# Side-chain replacements in a minibinder against the mRNA interferase RelE/StbE

A proline at the start of a helix marks the binding site on the target, the mRNA interferase RelE/StbE from Halanaerobiales. Aromatic side chains of an 89-residue minibinder gather around its ring. All structures and binding effects described here are computed, not measured.

Target sequence: MKLKFHPEVKNDIDNLDGSVKPRLKSTLNKIKRSPELGKPLGNKSGIDLSGCLKIYFYRKKYRVVYQIMNEEEVMVWSVGKREDQVVYISAYKRILEKGR

Starting binder sequence: QKALKILRLSLKKVKEKMEKFYEFYYYVIMRRLDDDDGGGHDHHHHEQEEEQEEIDEIYSYFSPEHKYLQIKEKFLEYMIKKLEKEEEQ

This is the structural model for those sequences.
Amino acid sequence: MKLKFHPEVKNDIDNLDGSVKPRLKSTLNKIKRSPELGKPLGNKSGIDLSGCLKIYFYRKKYRVVYQIMNEEEVMVWSVGKREDQVVYISAYKRILEKGR
Amino acid sequence: QKALKILRLSLKKVKEKMEKFYEFYYYVIMRRLDDDDGGGHDHHHHEQEEEQEEIDEIYSYFSPEHKYLQIKEKFLEYMIKKLEKEEEQ
Repeated sequence: MKLKFHPEVKNDIDNLDGSVKPRLKSTLNKIKRSPELGKPLGNKSGIDLSGCLKIYFYRKKYRVVYQIMNEEEVMVWSVGKREDQVVYISAYKRILEKGR
Repeated sequence: QKALKILRLSLKKVKEKMEKFYEFYYYVIMRRLDDDDGGGHDHHHHEQEEEQEEIDEIYSYFSPEHKYLQIKEKFLEYMIKKLEKEEEQ
């Protein structure tokens, strides 16, 4: 599978501590190999992430929100801390900007 | 019809440009993950700093074009879908 990143994901990564980055790289490689293993997301409180998946990493303190776009491509929408709803809000906003 | 063919060729070109951006951006992201402070290497080496500056400069150039291409893609897809419905009926 080919990974694609939303342009704002660089900012998400730049907000991470340096110790998190190797774990994120490992997690992205897992997504590239086996994207179907993520946990499905849904619609909660008006934030509709149906069709997206998530994977936790780094002792389950962080997560990646992504979507299988077709047979060849995966879009990574956002990365962030598990305790912070910003990762879901960021993914939702970025998806809406691309169009529904 | 001539209009539909032109729109499909334009969409194909837009998608090709967007694909090149995503291929470059994948490199930007994965490279960023390799350049963390915890790698044990001293950052005194000018070659790494110059390469990262070049990558950032290229990204700054393509980032605004990418947003414009997204808008153009949406417009072309809408127009093509509208014209295909008209021919179907």

That proline is target Pro7. From the binder's first helix, Tyr22 and Tyr26 lie along the target strand preceding it, while Ile29 and Leu33 reach nonpolar surface on the neighbouring helices. Acidic binder residues pair with target lysines, and the second helix touches both Pro7 and the target's C-terminal end. Every replacement is on the binder, and each mutant is built on the best design so far.

## F21P, E23T and D36G

With F21P, E23T and D36G, predicted binding falls far below that of the starting design, and no reliable complex emerges. Binder Phe21 originally rests on target Pro7, Glu23 pairs with target Lys2, and loop residue Asp36 touches target Lys21. Proline may disrupt the first helix, although the replacements cannot be separated.

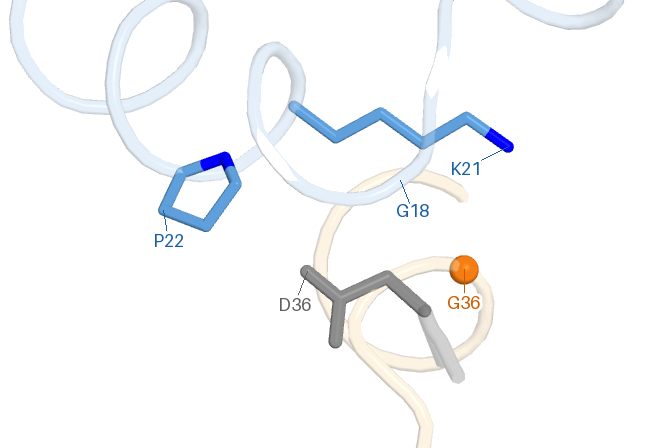
D36G near target Gly18, Lys21 and Pro22, with the old side chain in gray, the new one in orange and target residues in blue. Dashes in these pictures mark polar contacts in a single prediction; the discussion ignores those that don't recur across predictions.

## Y22E, Y25K and L33Y

The computed consequence of Y22E, Y25K and L33Y is a large loss, with the binder's position left uncertain. In the starting design, Tyr22 covers target Lys4 and Met75, Tyr25 lies around target Pro7, and Leu33 fits against target Ile13, Lys21, Leu24 and Lys25. Charges probably substitute poorly for the rings, and tyrosine may crowd the leucine's site.

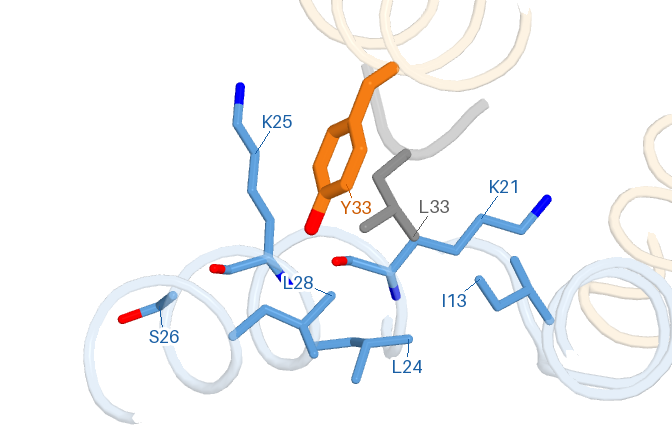
L33Y, laid onto the earlier pose, beside target Ile13, Lys21, Leu24 and Lys25.

## Y25F, K67Y and Q70N

Y25F, K67Y and Q70N together seem to help predicted binding, and all are carried forward. Binder Phe25 keeps target Pro7 but gives up the tyrosine's wider contacts, including hydrogen bonds to the backbone of Pro7 and Lys10. On the second helix, Tyr67 lies against target Glu97 where lysine made no lasting contact, and Asn70 hydrogen-bonds to target Lys98, which glutamine only grazed. A better hold on the target's C-terminal end may outweigh the lost bonds.

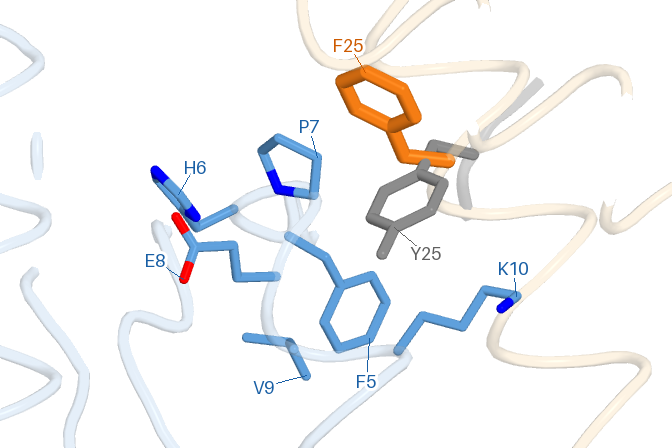
Y25F beside the target stretch from Phe5 to Lys10.

## Y27W and H66Y

For Y27W and H66Y, the prediction is enhanced binding, and this mutant becomes the best design so far. Neither residue at binder position 27 contacts the target consistently. Tyr66 sits on target Pro7, as histidine did, and its larger ring may suit the proline better. Neighbouring Tyr67 also gains contact with target His6 and a hydrogen bond to Glu8, so part of the benefit may be indirect.

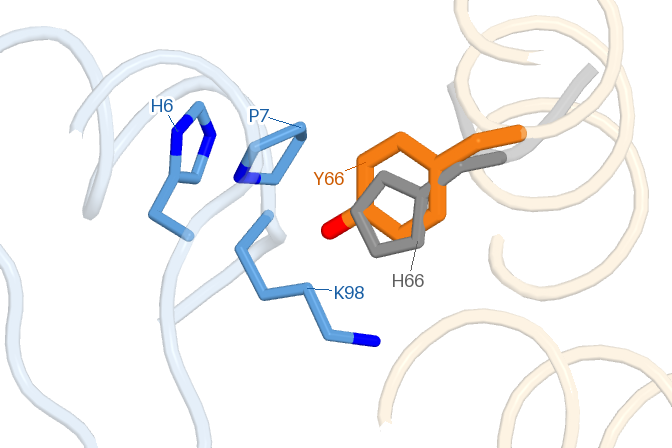
H66Y with target His6, Pro7 and Lys98.

## Y22W, L33W, D37L and K74T

Y22W, L33W, D37L and K74T greatly impair modelled binding, leaving no dependable pose. The tryptophans may be too bulky for the sites of binder Tyr22, on target Lys4 and Met75, and Leu33, beside target Leu24. Threonine is also much shorter than Lys74, which reaches the backbone of target Glu97. Loop residue Asp37 has no regular contact to lose.

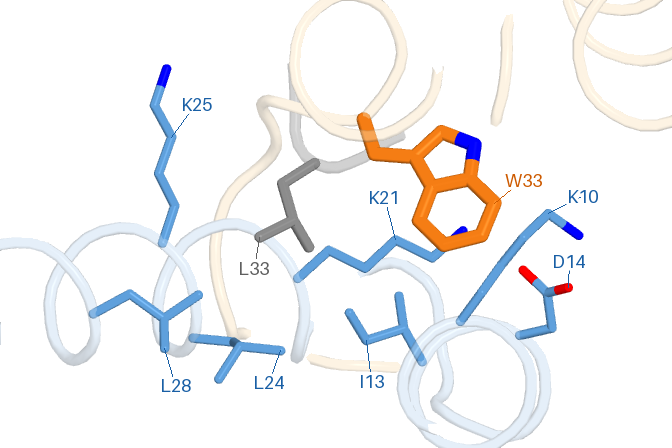
L33W, laid onto the earlier pose, near target Ile13, Lys21, Leu24 and Leu28.

## K20P, I29L and E73K

The mutant with K20P, I29L and E73K is expected to bind far less strongly. Binder Leu29 touches target Phe5, Val9, Lys10 and Ile13, just as isoleucine does. Lys73 trades a salt bridge with target Lys98 for hydrogen bonds to the backbone of Glu97 and Lys98. Position 20 stays off the interface, but proline could distort the first helix, along which Val28 and Met30 lose their contacts.

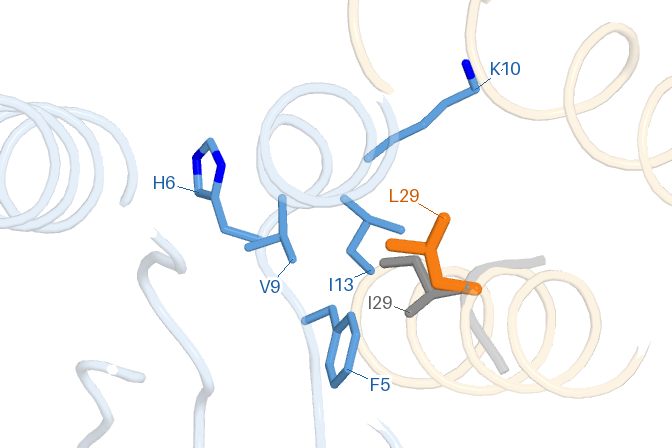
I29L among target Phe5, Val9, Lys10 and Ile13.

## E77F and Y78A

With E77F and Y78A, predicted binding is essentially level with the best design so far, and neither is kept. Both positions lie on the binder's second helix and make no sustained target contact before or after replacement, which fits the neutral result.

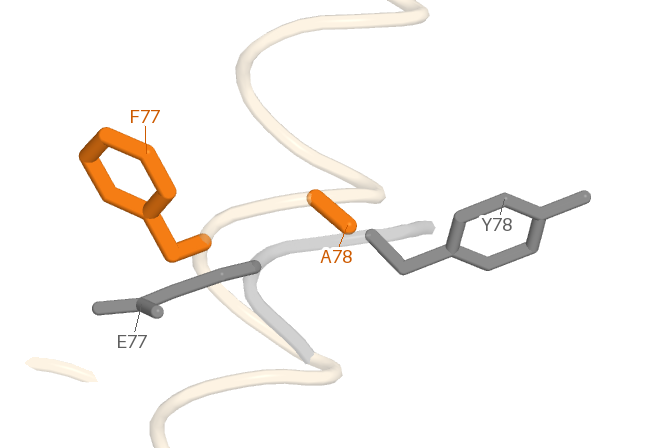
E77F and Y78A, with no target residue close enough to be drawn.

## L33I, D37E, Y59F and E73N

The computed effect of L33I, D37E, Y59F and E73N is a loss of binding. Binder Ile33 retains the leucine's contacts and adds target Ile13, while position 37 remains unengaged. Phe59 still lies on target Pro7 and Lys10 but lacks the hydroxyl that bonds to the Pro7 backbone. Asn73 gives up the salt bridge to target Lys98, and Asn70 loses its bond to that residue. These polar losses plausibly explain the decline.

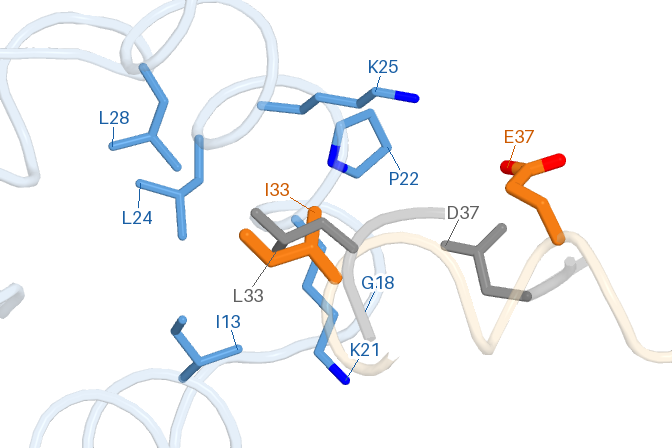
L33I and D37E near target Ile13, Lys21, Leu24 and Lys25.

## E19D, I29L and R32D

E19D, I29L and R32D appear to hurt binding in the model. The shorter binder Asp19 keeps a salt bridge to target Lys4 but loses the one to Lys2, and Leu29 preserves the isoleucine's contacts. Binder Arg32 pairs with target Asp14 while lying near Lys10 and Lys21. Aspartate reverses this arrangement, pairing with the lysines but facing Asp14. Either charge therefore meets a like charge on this mixed surface.

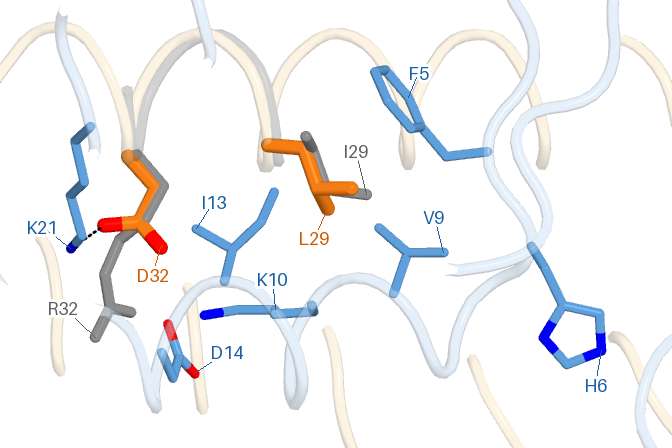
I29L and R32D with target Phe5, Lys10, Ile13, Asp14 and Lys21.

## Y26F, I29V, D34S and K74M

For Y26F, I29V, D34S and K74M, the prediction is sharply reduced binding, without a well-defined complex. Binder Tyr26 normally covers target Leu3 and Phe5, and phenylalanine removes its hydroxyl. Valine offers less bulk than Ile29 to the patch around target Val9 and Ile13. Serine cannot form Asp34's salt bridge with target Lys25, nor methionine Lys74's bond to the target Glu97 backbone. Several modest losses may add up.

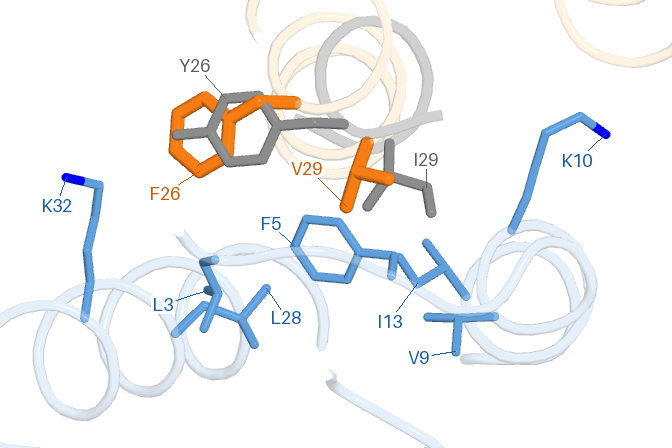
I29V and Y26F with target Leu3, Phe5, Val9, Ile13 and Lys32.

## E19Q, E23R, M30Q and Y59W

E19Q, E23R, M30Q and Y59W severely weaken modelled binding, and the binder cannot be placed reliably. Glutamine removes the charge that pairs binder Glu19 with target Lys2 and Lys4, while Arg23 would bring a positive charge near Lys2. Met30, which touches target Phe5, becomes polar, and tryptophan lacks the hydroxyl Tyr59 offers to target Pro7. Any of these could contribute.

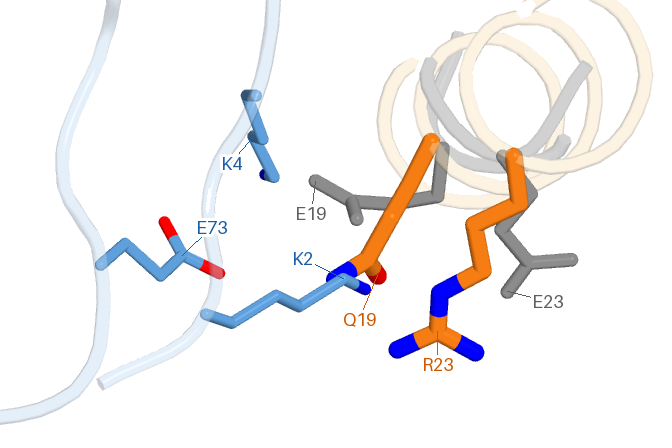
E19Q and E23R, laid onto the earlier pose, near target Lys2, Lys4 and Glu73.

## R32I, E49K, E73K and E77F

The mutant with R32I, E49K, E73K and E77F is expected to bind more strongly and becomes the best design so far. Binder Ile32 rests on target Ile13, giving up arginine's salt bridge to Asp14 but escaping the nearby lysines' like charge. Lys49 stays clear of the target, as glutamate did.

Binder Lys73 exchanges the salt bridge with target Lys98 for hydrogen bonds to the backbone of Lys98 and Arg100, despite the neighbouring positive charge. Phe77 now lies against Arg100. E73K and E77F each appeared earlier without a gain, so their value may depend on the accompanying replacements.

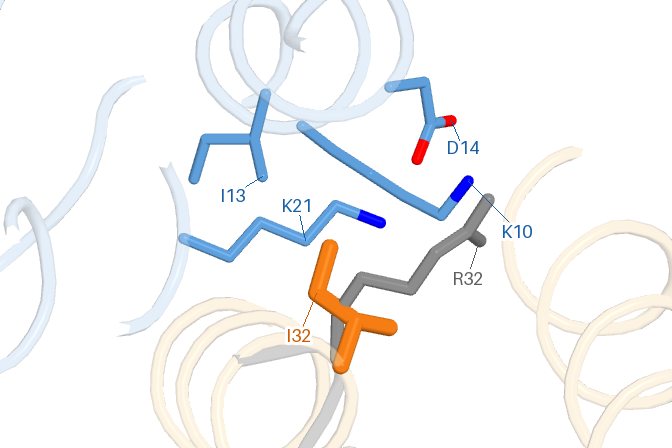
R32I beside target Lys10, Ile13, Asp14 and Lys21.

## I29L, D36A and G40N

With I29L, D36A and G40N, predicted binding drops far below the best design so far. Binder Leu29 again keeps the isoleucine's partners, Ala36 gains contact with target Lys21, and Asn40 remains unengaged. However, Val28 loses target Lys10 and Ile32 loses target Ile13. Every mutant containing I29L fares worse, suggesting that side-chain shape matters here, although that replacement is never tested alone.

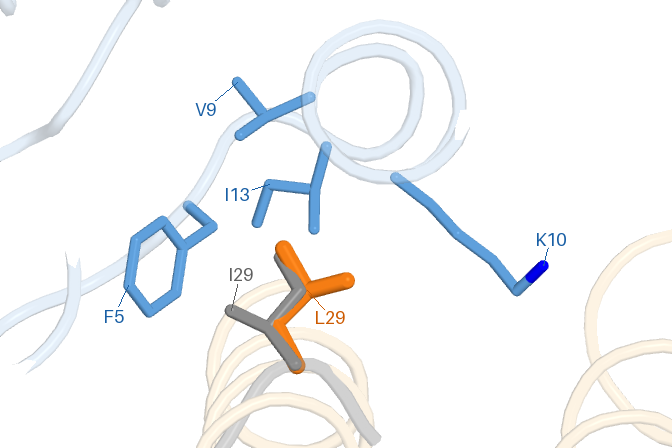
I29L against target Phe5, Val9, Lys10 and Ile13.

## L33Q, Y66H and N70K

The computed consequence of L33Q, Y66H and N70K is a large loss, with no trustworthy pose. Glutamine brings a polar group to the site where binder Leu33 meets target Leu24, and His66 restores the smaller ring at target Pro7. Lysine probably cannot reproduce the short-range hydrogen bonds of Asn70 to target Glu97 and Lys98.

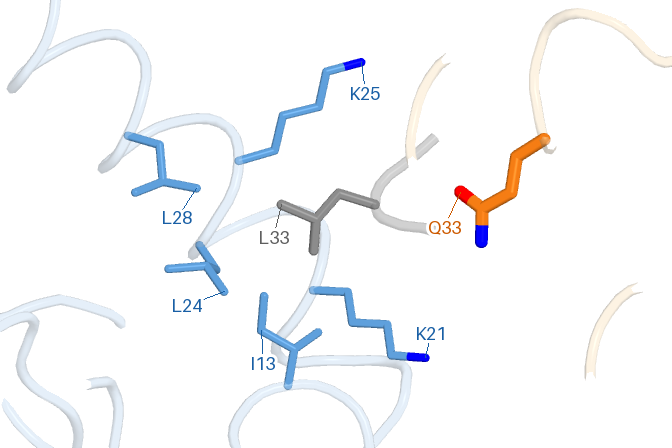
L33Q, laid onto the earlier pose, near target Ile13, Lys21, Leu24 and Lys25.

## Y22Q, E23D and Y59L

Y22Q, E23D and Y59L seem to hurt predicted binding greatly. Binder Gln22 keeps target Lys4 and bonds to the Phe5 backbone but loses Met75. Asp23 forms a salt bridge with target Lys2, which glutamate scarcely reached. Leu59 retains target Lys10 but loses both the packing and the hydrogen bond at Pro7. The new polar contacts apparently cannot make up for the missing tyrosines.

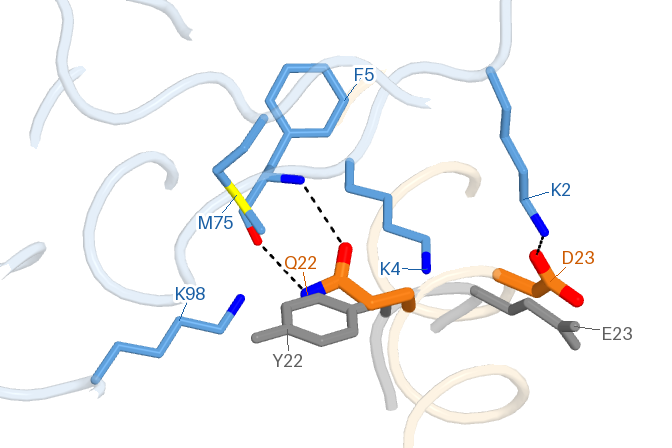
Y22Q and E23D with target Lys2, Lys4, Phe5 and Met75.

## F25M, Y59E, Y66Q and Y67K

For F25M, Y59E, Y66Q and Y67K, the prediction is much weaker binding. Each replacement removes a binder ring from target Pro7. Met25 only brushes the proline, and Glu59 leaves it while forming a salt bridge with target Lys10. Gln66 stays in contact, but Lys67 loses the tyrosine's hold on target Pro7, Glu8 and Glu97. Dismantling this aromatic cluster is the likely cause.

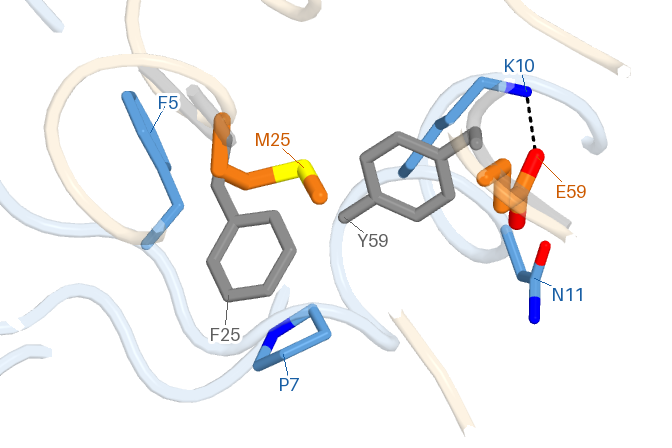
Y59E and F25M near target Phe5, Pro7, Lys10 and Asn11.

## Y26L, L33D, Q52K and F77Q

Y26L, L33D, Q52K and F77Q strongly impair modelled binding, and the complex is no longer well defined. Leucine lacks the ring that binder Tyr26 lays on target Leu3 and Phe5, and the hydroxyl that bonds to target Lys32. Asp33 would put a charge against target Leu24. Lys52 replaces a glutamine that only skims target Lys10 and Asp14, and Gln77 removes the ring on target Arg100. Lost nonpolar packing probably contributes.

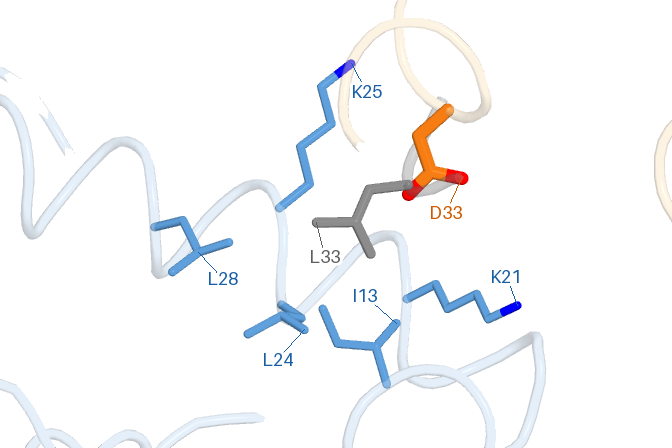
L33D, laid onto the earlier pose, beside target Ile13, Lys21, Leu24 and Lys25.

## The final design and the preferences of the site

The best design overall carries Y25F, Y27W, R32I, E49K, H66Y, K67Y, Q70N, E73K and E77F. It is predicted to bind far better than the starting design, with a confidently modelled interface.

Final binder sequence: QKALKILRLSLKKVKEKMEKFYEFFYWVIMRILDDDDGGGHDHHHHEQKEEQEEIDEIYSYFSPEYYYLNIKKKFLFYMIKKLEKEEEQ

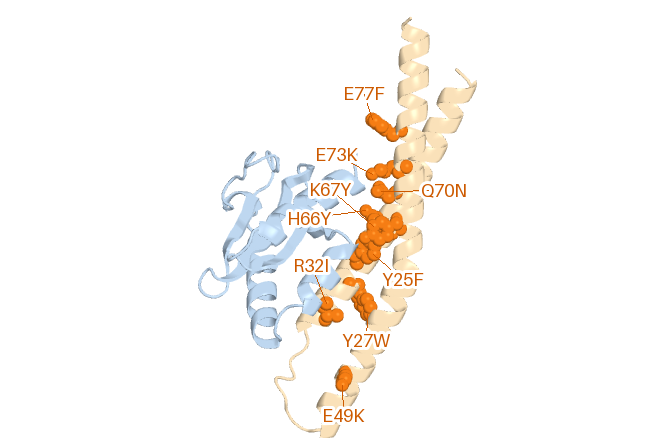
The final complex, with the target in pale blue, the binder in pale orange and side chains that differ from the start as orange spheres.

Because replacements come in groups, preferences at single positions are inferences. The predictions favor aromatic rings around target Pro7, supplied by binder Phe25, Tyr59, Tyr66 and Tyr67, with Tyr59 also bonding to the backbone. They favor tyrosines at binder positions 22 and 26 along the target strands, and medium-sized aliphatic residues, Ile29, Ile32 and Leu33, over the surface from target Phe5 to Leu24.

At the edges, the favored design keeps acidic Glu19 and Asp34 opposite target Lys4 and Lys25. It holds the target's C-terminal end through backbone hydrogen bonds from Asn70, Lys73 and Lys74, with Phe77 against target Arg100.

The predictions argue against proline within the first helix, leucine or valine at position 29, and bulky or polar residues at position 33. Above all, they discourage trading interface rings for flexible or charged side chains, even when a new salt bridge results.